Side-chain replacements in a nanobody against a DUF3806 protein

The target was a DUF3806 domain-containing protein from Mycobacteriaceae.

Target sequence: MAPGPTGPAWTGRSLRLPAPPTAEHAVELAQRAVDAAFNVDGIELDYSPSSLERVDVILEGFREPGSDAVAETVFVFGCYIGEVLVRNAGYEWVDTPTELARNLGPLTVRRTATTTHASPIWKAFKRVDNGDTDSVAYFYQVFAGQS

Starting nanobody, numbered sequentially along the chain: QVQLQESGGGLVQAGGSLRLSCAASGRTFSIYVFGWYRQAPGKEREFVATITKIGITNYADSVKGRFTISRDNAKNTVYLQMNSLKPEDTAVYYCAADLGWIFFDGEMSPEDVDYWGQGTQVTVSS

All structures and binding outcomes described here were computed, not measured.

The first trial made the replacement L99D in the nanobody's CDR3. All told, the variant was predicted to bind the target more weakly than the starting design. Leu99 had rested against the target's Val70, and the variant could not be placed reliably. A charged aspartate probably made a poor substitute for leucine beside that nonpolar side chain.

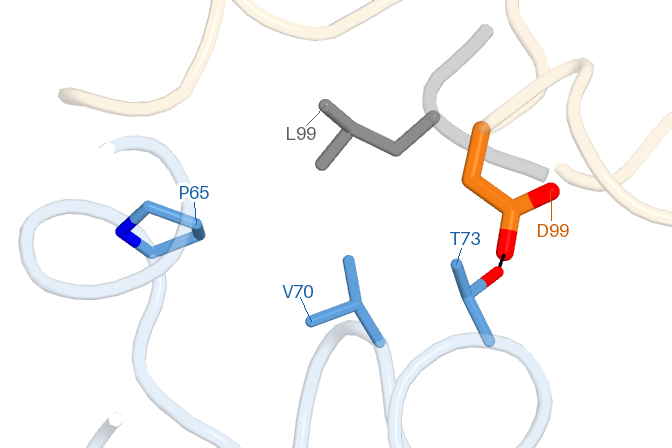
L99D near target Pro65, Val70 and Thr73, with the old side chain in gray, the new one in orange and target residues in blue. Dashes in these pictures mark polar contacts in a single prediction; the discussion ignores those that don't recur across predictions.

The second trial combined G100Y and F104S in CDR3. Set against the starting design, the variant's predicted binding was far inferior. Gly100 had only grazed the target's Thr73, while Phe104 had lain against its Val40. No dependable pose emerged, so crowding by the tyrosine and loss of the phenylalanine's hydrophobic contact both remained possible causes.

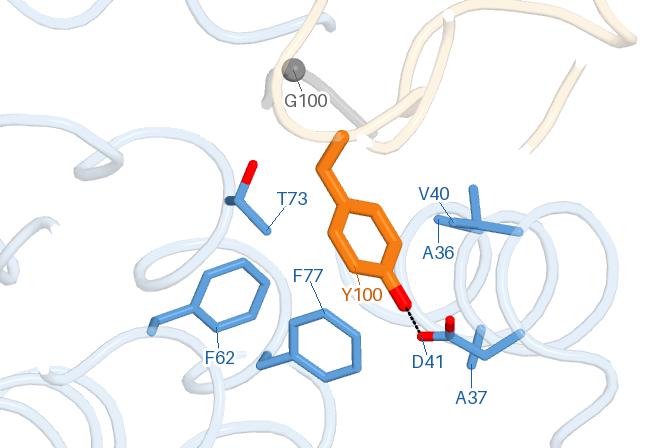
G100Y with target residues including Val40, Phe62 and Thr73.

The third trial made I31V in CDR1. Modelled recognition of the target was about equal to that of the starting design, which was retained. Ile31 had touched the target's Gly61, Phe62 and Pro65, whereas the shorter valine reached only Gly61. The extra reach of isoleucine apparently contributed little.

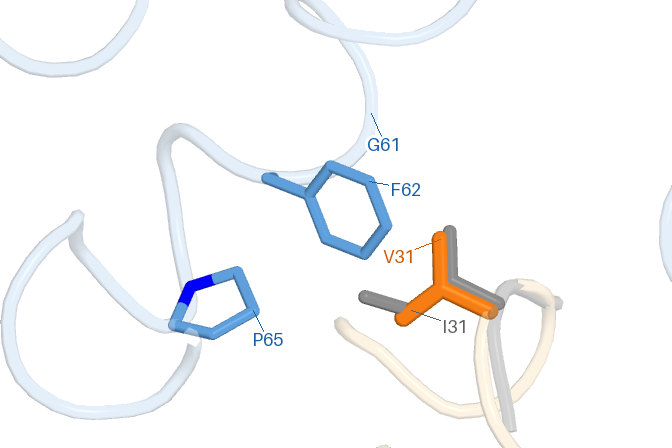
I31V beside target Gly61, Phe62 and Pro65.

The fourth trial paired K53Y in CDR2 with F103W in CDR3. For this pair, computed binding was much lower than for the starting design. Lys53 had formed a salt bridge with the target's Asp41, and Phe103 had leaned on its Arg16. Tyrosine lacks the positive charge and tryptophan needs more room, but the variant's placement was uncertain and the two effects could not be separated.

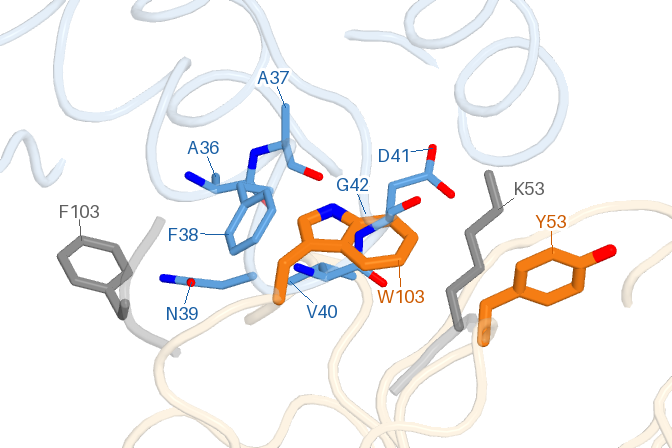
The K53Y, F103W variant laid onto the earlier design's pose, near target Asn39, Val40 and Asp41.

The fifth trial joined T28I in CDR1 to I102V in CDR3. The resulting interface was expected to bind worse than the starting one. Thr28 had contacted the target's Glu64 and Pro65, and Ile102 had nestled among its Pro18, Glu72, Thr73 and Val76. Without a trustworthy structure of the variant, the contacts did not reveal which replacement was responsible.

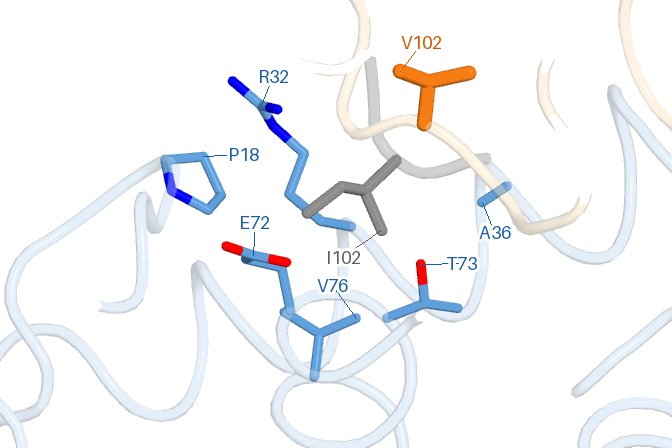
I102V among target Pro18, Glu72, Thr73 and Val76.

The sixth trial made K53N alone. Overall, this variant was predicted to bind more weakly than the starting design, and it took up no clear pose. Asparagine is short and neutral, so it could not reproduce lysine's salt bridge to the target's Asp41. Loss of that charge pair was a plausible cause, consistent with the earlier tyrosine variant.

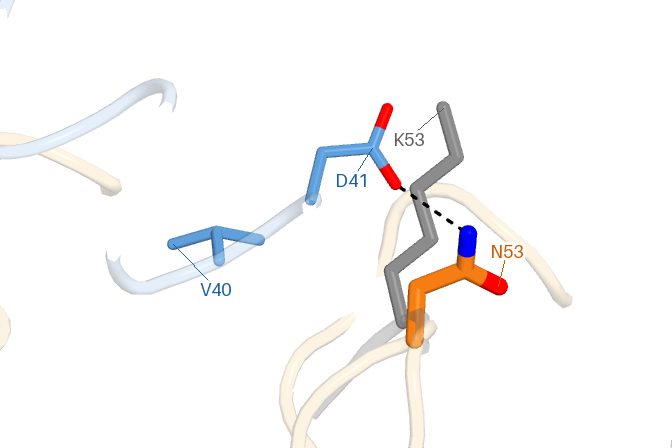
K53N beside target Val40 and Asp41.

The seventh trial made G100Q in CDR3. Compared with the starting design, its modelled binding was superior, and it became the best design so far. Where glycine had scarcely reached the target, Gln100 lay against target Val70 and hydrogen bonded to Glu72 and Thr73, including the latter's backbone. The nanobody's Phe103 also gained contact with target Glu72. Glutamine seemed to suit the site because its methylene groups could cover nonpolar surface while its amide reached polar partners on the same helix.

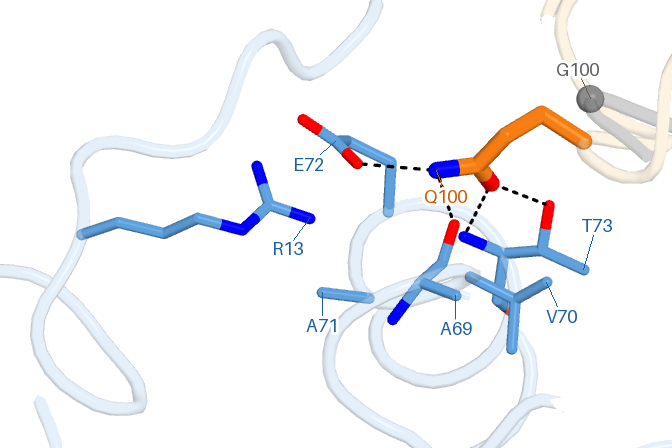
G100Q alongside target Val70, Glu72 and Thr73.

The eighth trial added T28E and L99R to the G100Q design. Predicted recognition of the target was poorer than in the best design so far. The nanobody's residue 28 shifted its contact from target Glu64 to Pro65. Arg99 kept leucine's contact with target Val70 but traded Pro65 for Ala69, hydrogen bonding to its backbone. Elsewhere, the nanobody's Arg27, Ile31 and Phe103 lost touch with target Glu64, Gly61 and Glu72, respectively, although Gln100 and Trp101 gained packing. Repulsion between the new glutamate and target Glu64 may have disturbed CDR1, but neither replacement was tested alone.

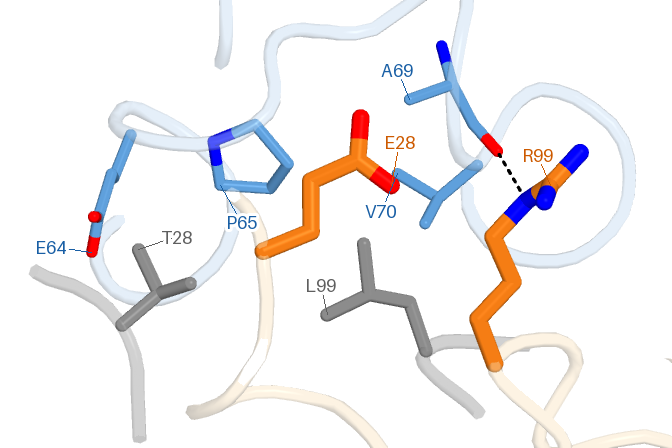
L99R and T28E with target Glu64, Pro65, Ala69 and Val70.

The ninth trial introduced I56K in CDR2 and I102V in CDR3. Computed binding was higher than for the best design so far, and both were carried forward with G100Q. The nanobody's residue 56 merely brushed target Asn39 before and after. Val102 kept isoleucine's packing partners, and its backbone now hydrogen bonded to the target's Arg32 and Thr73. The smaller side chain may have let the loop settle closer. Yet I102V had also been part of the fifth trial's unfavorable pair, on a different background, so it could not be credited alone.

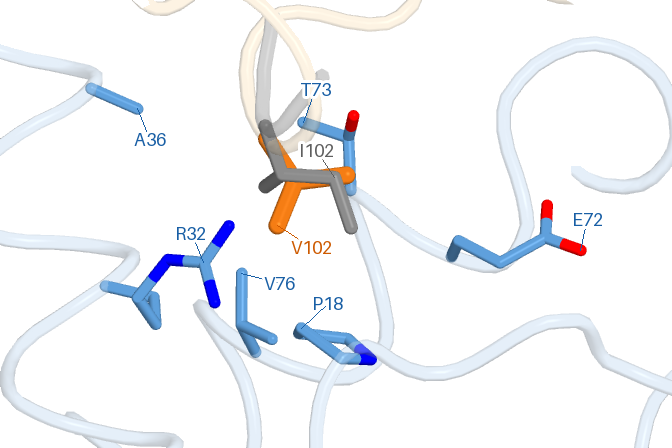
I102V with target Pro18, Arg32, Thr73 and Val76.

The tenth trial combined F103G and E107P in CDR3. This interface was predicted to bind far worse than that of the best design so far. Phe103 had pressed against the target's Arg16 and Glu72, while Glu107 had made no lasting contact. The variant had no convincing pose. Glycine removed the aromatic ring and proline restricts the backbone, so lost packing, an altered loop shape or both could have been responsible.

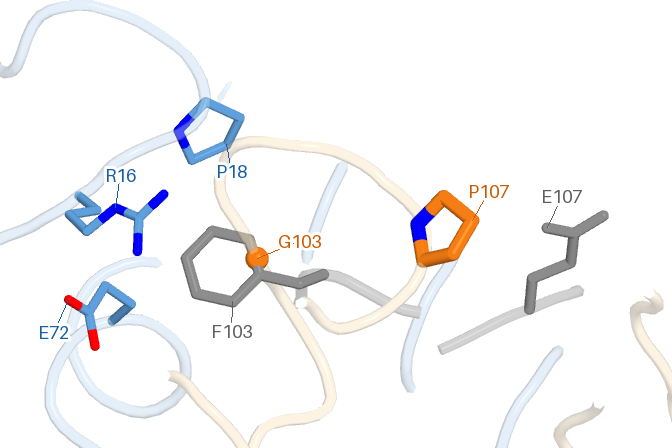
F103G and E107P with target Arg16, Pro18 and Glu72.

The eleventh trial paired I31L with Q100S. Taken together, they gave a variant expected to bind more weakly than the best design so far. Leu31 touched the same target residues as isoleucine. Ser100, however, only skimmed the target's Glu72 and Thr73, giving up glutamine's hydrogen bonds and its contact with Val70. The nanobody's Trp101 lost target Ile58, Val102 lost its bond to target Thr73, and Phe103 shifted from target Glu72 to Leu17 and Pro18. Serine was probably too short, though a contribution from leucine could not be excluded.

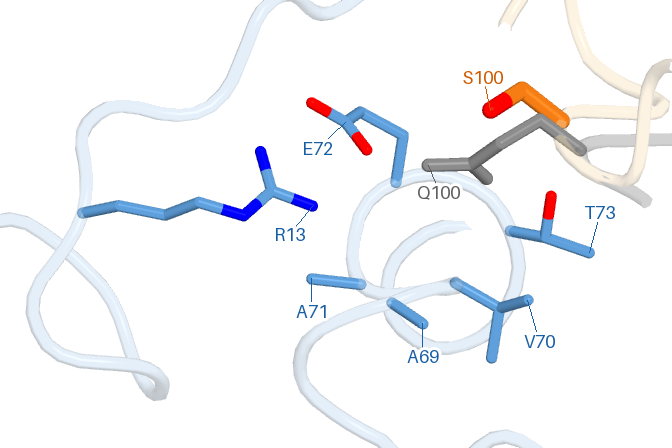
Q100S alongside target Val70, Glu72 and Thr73.

The twelfth trial made Q100G and W101F. Set against the best design so far, the variant's computed binding was greatly inferior, and its pose was unresolved. Trp101 had filled a largely hydrophobic site formed by the target's Ala36, Ala37, Val40, Asp41, Ile58 and Phe62. The smaller phenylalanine probably filled it less completely, but the return to glycine removed Gln100's side-chain hydrogen bonds at the same time.

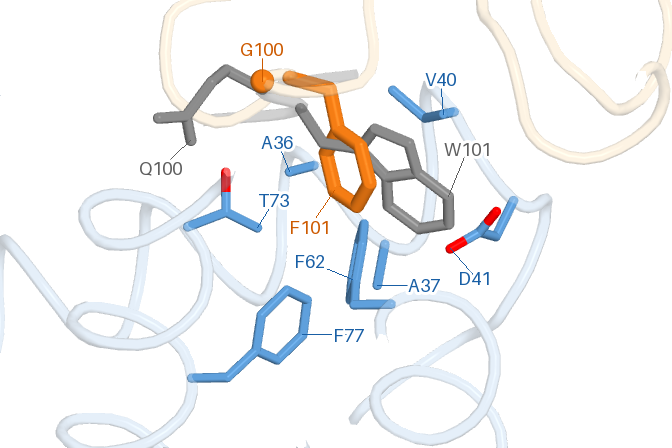
W101F and Q100G with target Ala36, Val40, Phe62 and Thr73.

The thirteenth trial combined T52N in CDR2 with D98H in CDR3. Modelled recognition of the target improved over the best design so far, and both replacements were kept. Asn52 preserved threonine's contact with target Val40 and added a hydrogen bond to the backbone of Asn39. The nanobody's Trp101 gained contact with target Phe77, while Ile54 lost a backbone hydrogen bond to target Val40. Neither Asp98 nor His98 touched the target consistently. Asparagine's new bond offered the most direct explanation, although histidine might have helped by reshaping CDR3.

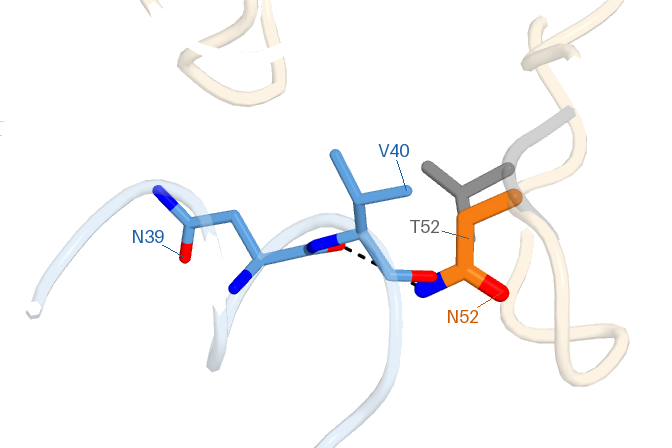
T52N beside target Asn39 and Val40.

The fourteenth trial made V102Y. Predicted binding was much lower than for the best design so far. Tyr102 still touched the target's Pro18 and Glu72 and hydrogen bonded to the backbone of Arg16, but it lost valine's packing with Thr73 and Val76 and its backbone bonds to Arg32 and Thr73. The neighboring Trp101 and Phe103 in the nanobody also shed contacts, though Phe104 gained a backbone bond to target Asn39. The ring appeared too bulky for a site that had accommodated isoleucine and valine.

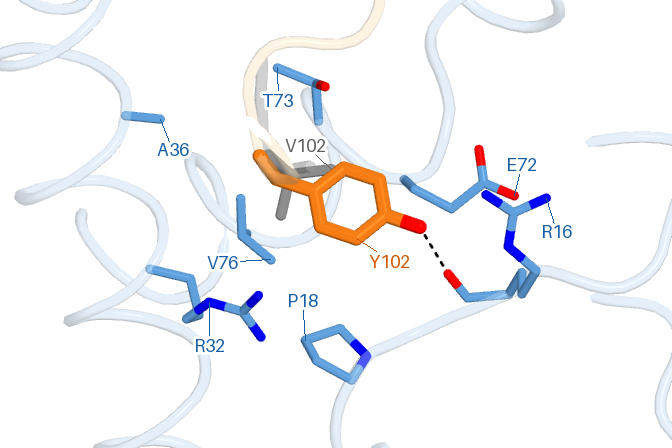
V102Y among target Arg16, Pro18, Arg32, Thr73 and Val76.

The fifteenth trial made Q100W. The interface was expected to bind far worse than that of the best design so far, and no reliable pose was obtained. A rigid indole probably could neither fit where glutamine had nor reproduce its hydrogen bonds to target Glu72 and Thr73. That reading also agreed with the earlier variant carrying tyrosine here.

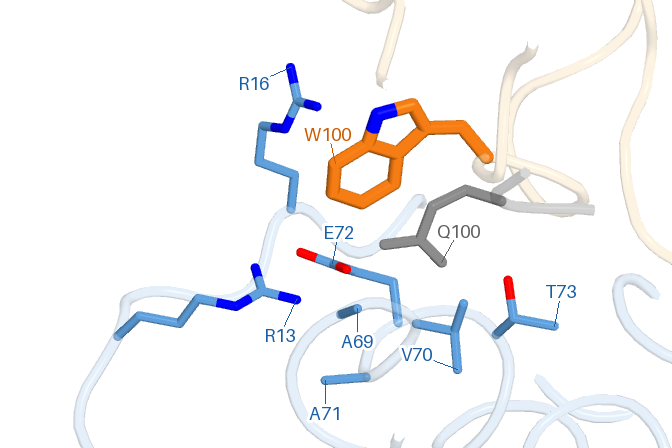
Q100W alongside target Val70, Glu72 and Thr73.

The best design overall came from the thirteenth trial and carried T52N, I56K, D98H, G100Q and I102V. It was predicted to bind far better than the starting nanobody, with a confidently modelled interface.

Final sequence: QVQLQESGGGLVQAGGSLRLSCAASGRTFSIYVFGWYRQAPGKEREFVATINKIGKTNYADSVKGRFTISRDNAKNTVYLQMNSLKPEDTAVYYCAAHLQWVFFDGEMSPEDVDYWGQGTQVTVSS

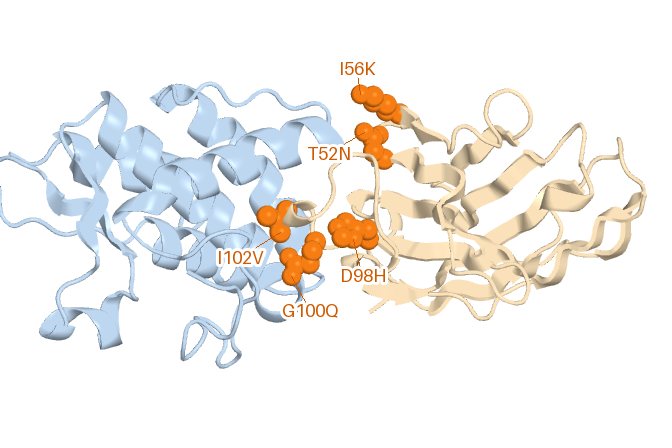
The whole final complex, with the target in pale blue, the nanobody in pale orange and side chains that differ from the start as orange spheres.

The predictions favored an interface centered on CDR3. They favored leucine at 99 against target Pro65 and Val70, and a long, slender polar side chain, glutamine, at 100 to reach target Glu72 and Thr73. The preferred design had tryptophan at 101 in the hydrophobic site around target Val40, Ile58 and Phe62, and a compact branched residue at 102 near target Val76. Its phenylalanines at 103 and 104 covered target Arg16 and Val40, respectively, though they and the tryptophan were only ever replaced alongside other residues. In CDR2, the predictions favored a positive lysine at 53 opposite target Asp41, with asparagine at 52 reaching the backbone of target Asn39. CDR1 lay along target Gly61 to Pro65 and tolerated a smaller aliphatic residue at 31.

The clearest things to avoid, according to the predictions, were aspartate at nanobody position 99, loss of the charge at 53, and bulky aromatic rings at 100 or 102. Paired replacements argued more tentatively against shortening Gln100, shrinking the aromatic residues of CDR3, or placing an acidic side chain beside the target's Glu64.